Biochemist: A histidine on one of the target's strands faces the binder, close to a glycine-rich stretch of backbone. The target is a CHRD domain-containing protein from Larkinella: MKRTFAYLMTAFVATALAVTSCSPIKDAPDKKDTVDFVATLNGAQEVPSTPSAATGTMTGSYNKATKELSYTINYTGITPNAGHIHLAPGGPGTNGGVIIPFASLTSPISGKSILKQDQENALMEGRLYANLHTTLFPGGEIRGNIMRKEF

The starting design is a 72-residue minibinder: MDEEERDRALAEILWKAIEELNRIIYELEVAAGDDGDEYIIRILKVLTRISDMLADEYIRIRRRIARRRRSQ

Structure prediction before any mutation:
């Protein structure tokens, strides 16, 4: 009569005690939990495309543990009247609604946002895009699809 | 009348409208597929523009709240 008694009662009182660090000095994010993203903004990526000669660049860092996307956008040759990050359910070549509106349009545009799970999935799948709008192009003058840097 | 409270309520409504509209856009995009009806594509274009307008109004209201708090 063979009794295989494998019980690892691994005590998993792993209470992740978040030290209550209210507004700590901003340490570098945990690099093992972060994924880097980039976008090149131009008129060719707009839907429909624009003939704009303006350009922009975006860098982003996403912390999977905190769900926080940090981003910085620089642009030249454009005077935007609005800017956002959008989720395009169909991905590049399609449009979508706003998930992150930019509070300031002065270059460099920077900010942080907590993503919901579907927005994180879209980010990882390349279905988010940065978009800068103008009076001439109210649907967007330049756009960059946000892609993982390690492609 | 408390303008701060009114502005906060409006911002909440606008944000909820943005979220609901994004769900509608998602569902229509999926249902339209790769060769969607030309009229559905036009509707999606209008809905995406409405999403822009809601987001821009949301930011305008949030800026007004922030300015009021700084001037106290």
């Amino acid at each position: 009569m063979k009794r295989t008694f494998a019980y690892l009662m691994t005590a998993f009182v792993a209470t992740a005690l978040a030290v209550t660090s209210c507004s700590p000095i901003k340490d570098a994010p945990d690099k093992k939990d972060t994924v880097d993203f980039v976008a090149t903004l131009n008129g060719a990526q707009e839907v429909p495309s624009t003939p704009s000669a303006a350009t922009g660049t975006m860098t982003g860092s996403y912390n999977k543990a905190t769900k926080e996307l940090s981003y910085t956008i620089n642009y030249t040759g454009i005077t935007p009247n609005a800017g956002h990050i959008h989720l395009a359910p169909g991905g590049p070549g399609t449009n979508g609604g706003v998930i992150i509106p930019f509070a300031s349009l002065t270059s460099p545009i920077s900010g942080k946002s907590i993503l919901k799970q579907d927005q994180e999935n879209a980010l990882m799948e390349g279905r988010l895009y940065a978009n800068l709008h103008t009076t001439l192009f109210p649907g967007g003058e330049i756009r960059g699809n946000i892609m993982r840097k390690e492609f | 009348m408390d303008e701060e409270e009114r502005d906060r309520a409006l911002a909440e409504i606008l944000w909820k409208a943005i979220e609901e509209l994004n769900r509608i856009i998602y569902e229509l995009e999926v249902a339209a597929g790769d060769d969607g009806d030309e009229y559905i594509i036009r509707i999606l274009k209008v809905l995406t523009r409405i999403s822009d307008m809601l987001a821009d109004e949301y930011i305008r209201i949030r800026r007004r709240i922030a300015r009021r708090r700084r001037s106290q």

How do they meet?

Structural biologist: Two binder helices lie against that stretch. Binder Asn22 and Ser51 hydrogen-bond to the backbone of target Val98, while binder Asp52 and Asp56 meet the histidine, His84. All structures and binding changes here are computed, not measured in the lab.

Biochemist: With binder Glu19 to Asp and Tyr26 to Val, does the mutant bind more or less avidly than the start?

Structural biologist: Far less avidly, by prediction. Glu19 forms a salt bridge with target Lys116, and Tyr26 rests on target Pro89. The shorter pair yields no reliable pose, and either substitution could be responsible.

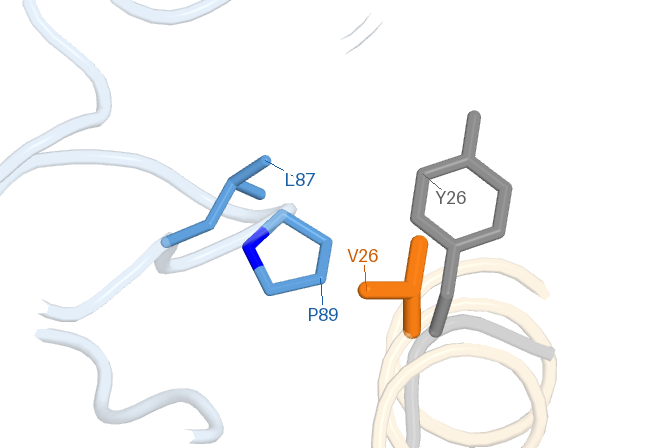
Tyr26 to Val near target Leu87 and Pro89, with the old side chain gray, the new one orange and target residues blue. The close-ups each come from a single predicted structure, whose polar contacts are dashed; the discussion ignores those that don't recur across predictions.

Biochemist: Would I regret ordering Asp52 to Tyr with Ile59 to Phe?

Structural biologist: Probably; predicted binding gets much worse. Asp52 lies against target His84, and Ile59 against target Pro101 and Ala103. Aromatic rings may crowd those spots, but the placement is too uncertain to tell.

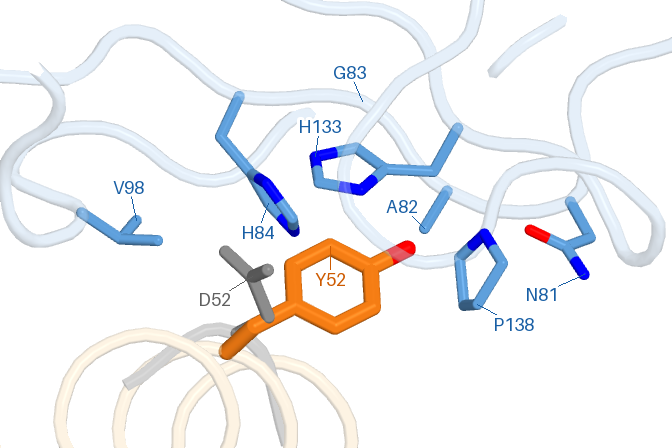
Asp52 to Tyr near target His84, Val98 and His133.

Biochemist: Quick check on Lys45 to Asp: gain, loss or wash?

Structural biologist: A predicted gain, making this the best design so far. On the second helix, Lys45 grazes target Pro48, whereas Asp45 grazes target Asn95. Binder Arg49 loses its hydrogen bond to the backbone of target Pro138. A short carboxylate may suit the asparagine's amide, though such light contacts hardly explain the gain.

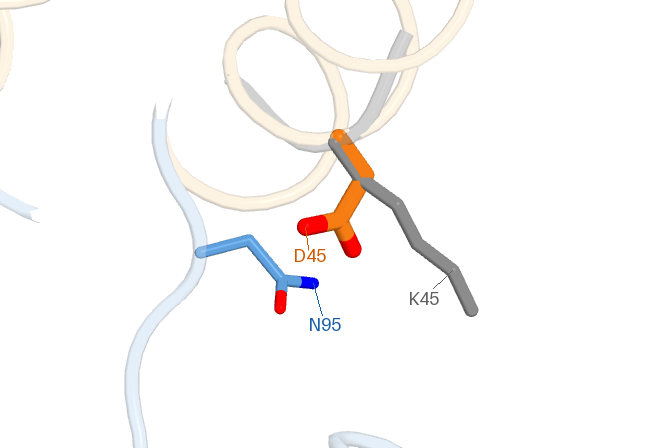
Lys45 to Asp beside target Asn95.

Biochemist: Keeping Asp45, does Glu29 to Ala tighten or weaken binding?

Structural biologist: It is expected to weaken it sharply. Glu29 lies on target Pro89 and Gly90 and holds target Arg3 by a salt bridge and a backbone hydrogen bond. Alanine, with neither the reach nor the charge, gives no dependable pose.

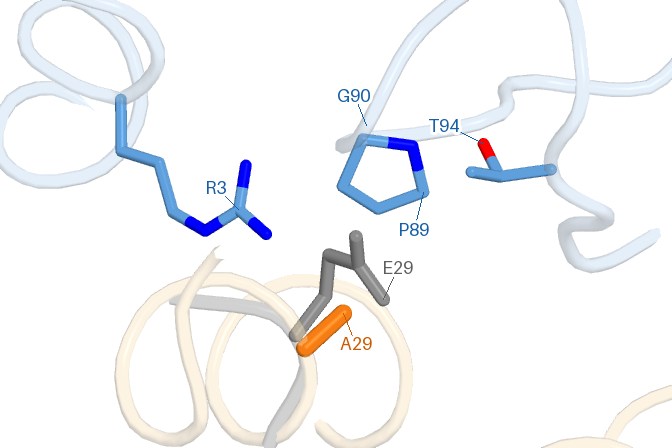
Glu29 to Ala near target Arg3, Pro89 and Gly90.

Biochemist: Would I regret Tyr26 to Val alone?

Structural biologist: Probably; modelled binding falls steeply. Valine still meets target Pro89, as tyrosine does, so that contact doesn't explain it. Perhaps valine is too short, or its branching suits the helix poorly.

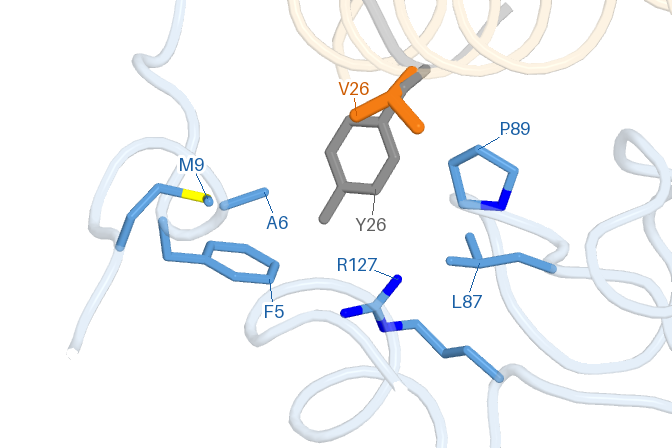
Tyr26 to Val near target Leu87, Pro89 and Arg127.

Biochemist: Glu19 to Lys with Glu29 to Asp: gain, loss or wash?

Structural biologist: A large predicted loss, and the binder docks differently. Lys19 gives up the bridge to target Lys116, which it could repel, and brushes target Glu125 and Arg127. Asp29 leaves target Pro89, Gly90 and Arg3 for target Lys31, Lys64 and Phe151. Either substitution might drive the shift.

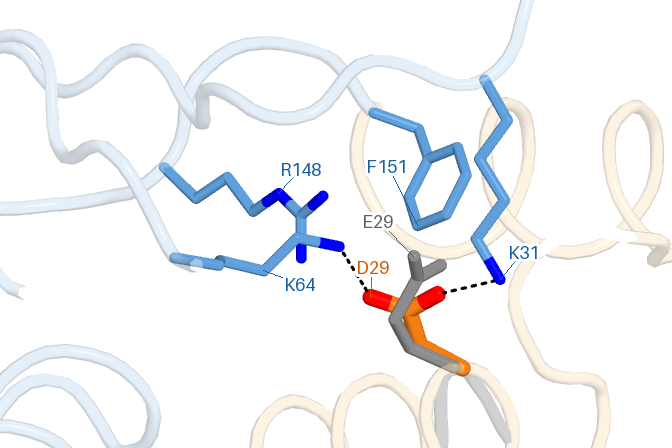
Glu29 to Asp with target Lys31, Lys64 and Phe151.

Biochemist: Is binding stronger or weaker with Arg23 to Gln and Asp52 to Gly?

Structural biologist: Much weaker in the prediction, with no trustworthy pose. Arg23 has no lasting target contact, so I suspect glycine, which removes the side chain against target His84 and tends to loosen helices.

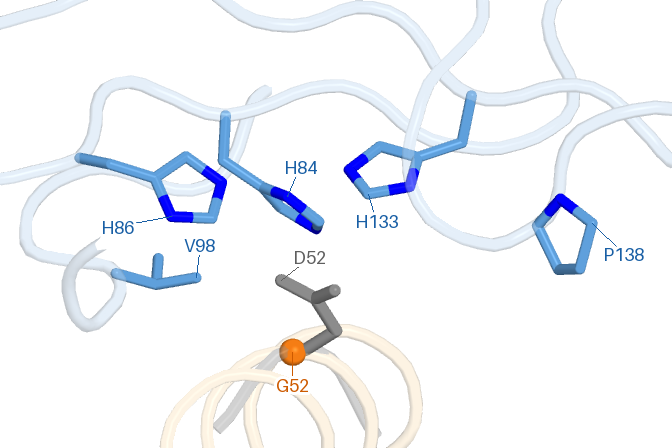
Asp52 to Gly near target His84, His86 and His133.

Biochemist: Is Glu29 to Ser with Tyr58 to Arg an order I'd regret?

Structural biologist: Likely so; computed binding is far poorer. Ser29 keeps target Pro89 but loses target Gly90 and Arg3, and Arg58 drops tyrosine's light touch on target Pro101. That fits a need for length at binder position 29, without isolating it.

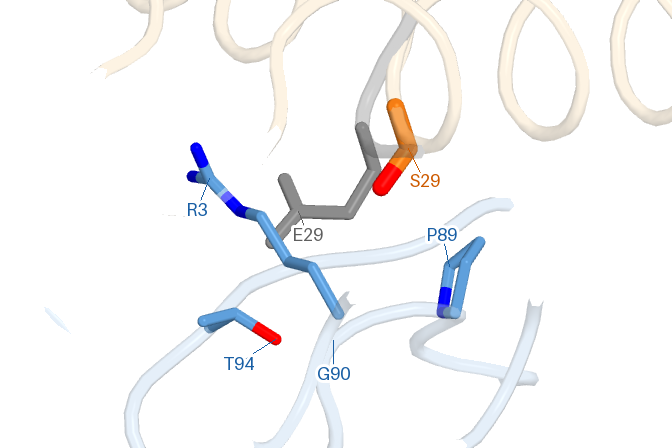
Glu29 to Ser near target Arg3, Pro89 and Gly90.

Biochemist: Gain, loss or wash for Glu27 to Gln with Asp52 to Tyr?

Structural biologist: A heavy predicted loss, in a different pose. Neither residue at binder position 27 engages the target. Tyr52 leaves target His84 to lie on target Phe137 and Pro138 and hydrogen-bond to the Gly139 backbone. The ring may not fit where aspartate sits.

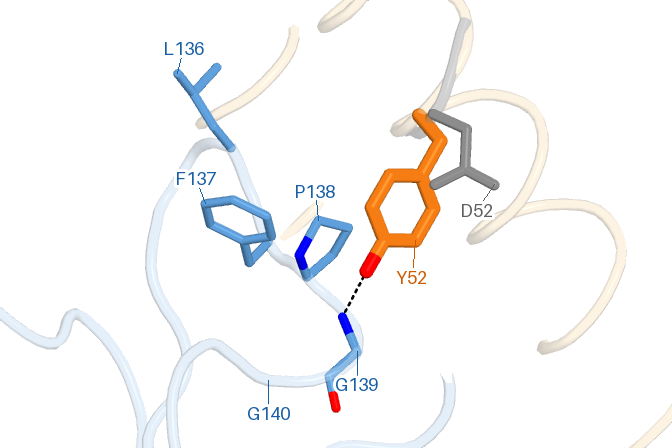
Asp52 to Tyr with target Phe137, Pro138 and Gly139.

Biochemist: Does Gly33 to Trp with Ala55 to His bind more or less avidly?

Structural biologist: Much less, the prediction says, and its placement is unresolved. Gly33, in the binder's loop, makes a backbone hydrogen bond to target Arg3, and Ala55 sits on target Val98. Either spot may lack room for a ring.

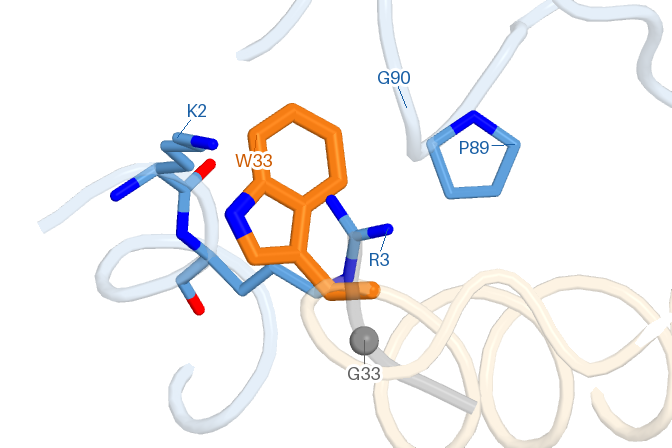
Gly33 to Trp near target Arg3, Pro89 and Gly90.

Biochemist: Would I regret Ile25 to Tyr with Glu29 to Gln?

Structural biologist: Not really; predicted binding is about unchanged, and neither is kept. Ile25 only skims target Pro89 and Gly97, while Tyr25 covers target Pro89, Asn95 and Gly96 and hydrogen-bonds to the Asn95 backbone. But binder Thr48 loses its hold on Asn95 and Gly96, and Gln29 retains only Pro89. Gains and losses may cancel, or glutamine's length may suffice.

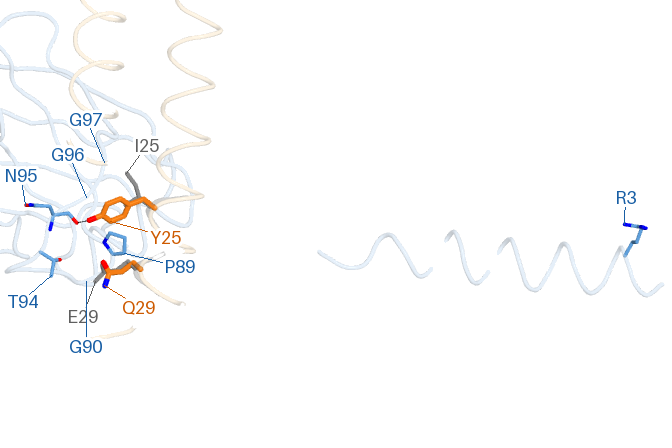
Glu29 to Gln and Ile25 to Tyr near target Pro89, Asn95 and Gly96.

Biochemist: Quick check on Arg49 to Gln with Ala55 to Ser?

Structural biologist: A large computed loss, without a convincing pose. Arg49 rests on target Pro138, and Ala55 on target Val98. A hydroxyl may suit that nonpolar valine poorly, but losing arginine could matter as much.

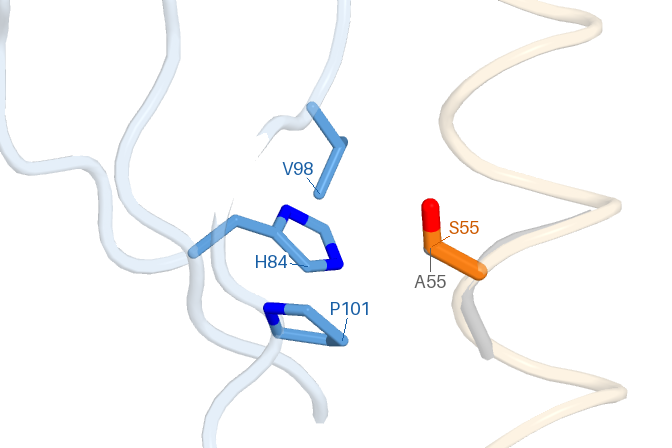
Ala55 to Ser near target His84, Val98 and Pro101.

Biochemist: Is Arg23 to Gln alone more or less avid?

Structural biologist: About equally avid, by prediction, so it is left out. Neither side chain holds the target steadily. That points to Gly52 as the trouble in the earlier pairing.

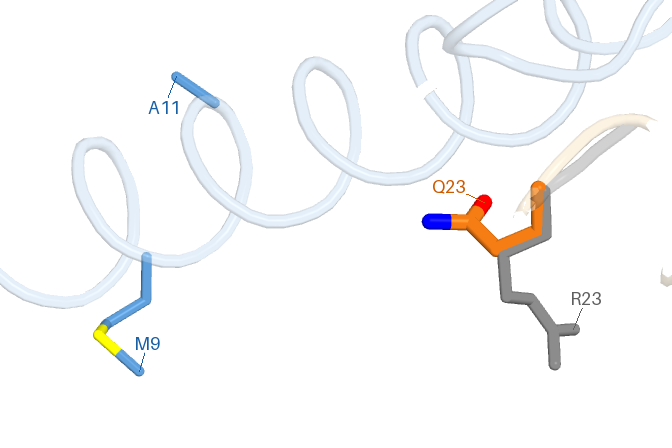
Arg23 to Gln near target Met9 and Ala11.

Biochemist: Any regret in ordering Thr48 to Ile?

Structural biologist: Not really; modelled binding holds level, and threonine stays. Isoleucine covers the same target Asn95 and Gly96, though binder Glu29 slips off target Gly90. The hydroxyl seems dispensable here.

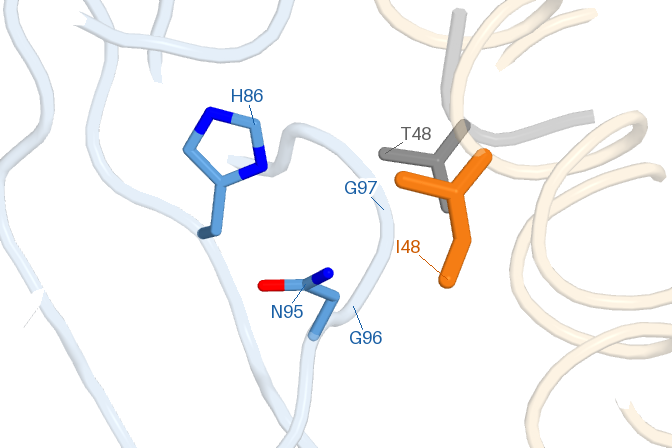
Thr48 to Ile near target Asn95, Gly96 and Gly97.

Biochemist: Glu29 to Val with Val30 to Trp: gain, loss or wash?

Structural biologist: A steep predicted loss, with no settled pose. Val30 has no regular target partner, whereas Glu29 reaches target Pro89, Gly90 and Arg3. Shortening it again looks costly, although tryptophan's bulk may contribute.

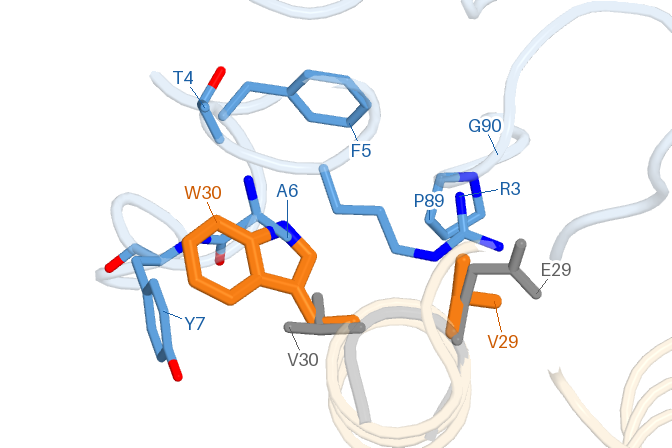
Glu29 to Val and Val30 to Trp near target Arg3, Pro89 and Gly90.

Biochemist: Does Glu27 to Asp bind more or less tightly?

Structural biologist: About the same, as computed, so glutamate remains. The charge is preserved, and neither side chain makes a lasting target contact.

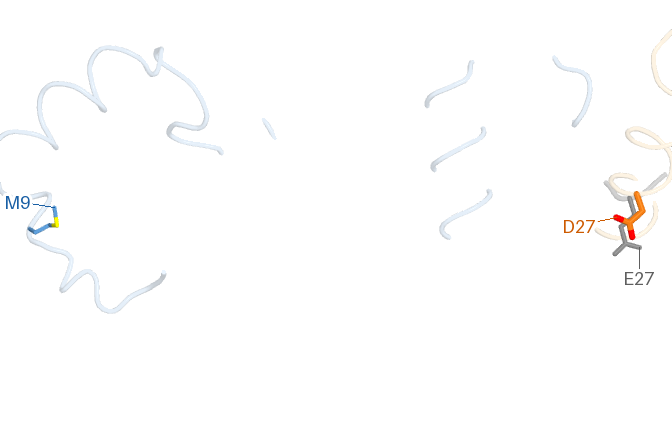
Glu27 to Asp near target Met9.

Biochemist: Would I regret Ile25 to Met with Tyr26 to Glu?

Structural biologist: No, predicted binding improves, and this becomes the best design so far. Met25 lies across target Gly96 and Gly97, where isoleucine makes only glancing contact with Gly97 and Pro89. Glu26 trades tyrosine's packing on target Pro89 for a salt bridge with target Arg127. Binder Asp45 also gains a hydrogen bond to target Asn95, and binder Thr48 one to the target's Gly96 backbone. Flexible methionine plausibly fits the flat glycines while glutamate supplies a complementary charge, but the credit can't be divided.

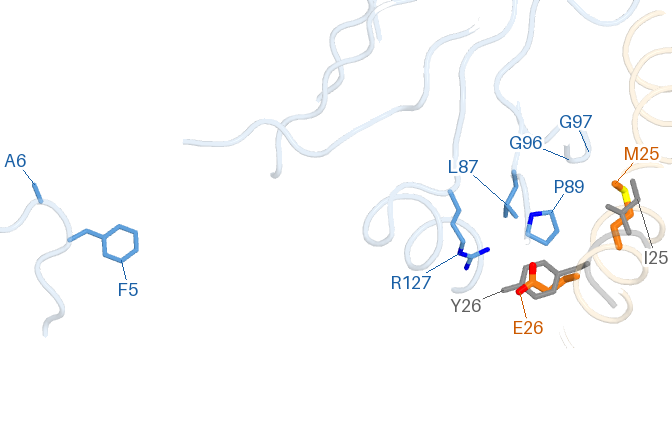
Tyr26 to Glu and Ile25 to Met near target Gly96, Gly97 and Arg127.

Biochemist: On that background, is Tyr39 to Val a gain, loss or wash?

Structural biologist: A predicted wash, so tyrosine stays. This second-helix position has no steady target contact with either residue.

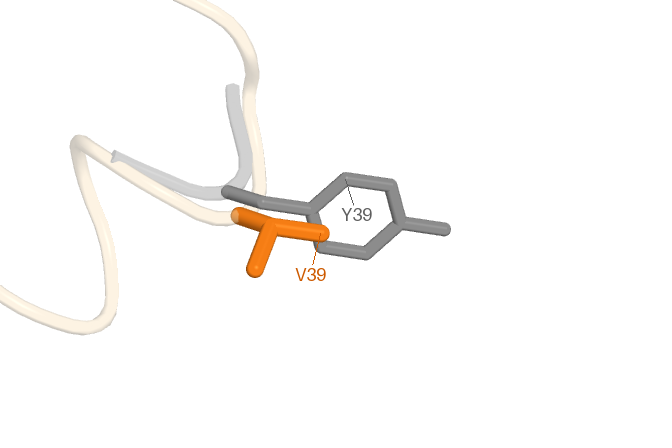
Tyr39 to Val, with no target residue close enough to draw.

Biochemist: Which design comes out best overall?

Structural biologist: The one with Ile25 to Met, Tyr26 to Glu and Lys45 to Asp. It is predicted to bind far better than the start, with a confidently modelled interface: MDEEERDRALAEILWKAIEELNRIMEELEVAAGDDGDEYIIRILDVLTRISDMLADEYIRIRRRIARRRRSQ

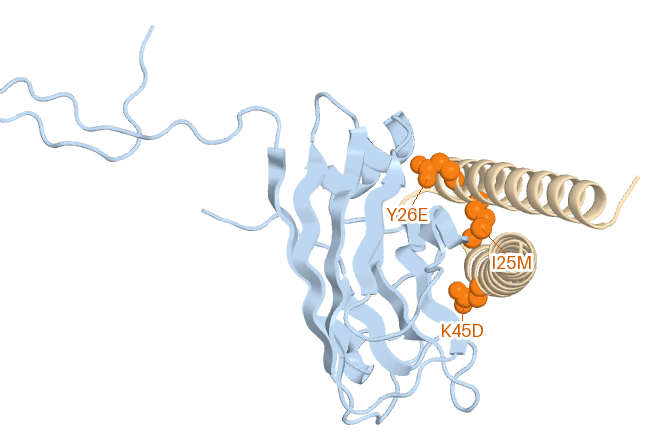
The whole final complex, target pale blue and binder pale orange, with side chains that differ from the start as orange spheres.

Biochemist: So what does this target want?

Structural biologist: The predictions favor close cover of its glycine-rich stretch by binder Met25 and Thr48, with Asn22 and Ser51 bonding to the target's Val98 backbone. They favor binder acids at the polar sites: Glu19 for target Lys116, Glu26 for Arg127, Asp45 for Asn95, and Asp52 and Asp56 for His84. Binder position 29 appears to need a long polar side chain over target Pro89. Small, nonpolar binder Ala55 rests on target Val98, and binder Trp15, Tyr58 and Ile59 on target Pro101, though none of these is varied alone, nor are Glu19, Asn22, Ser51 and Asp56.

In the binder, the predictions argue against valine at 26, short side chains at 29 and, less directly, glycine or tyrosine at 52 and histidine or serine at 55. The lone substitutions at 23, 27 and 39, which lack steady target contacts, offer no expected benefit.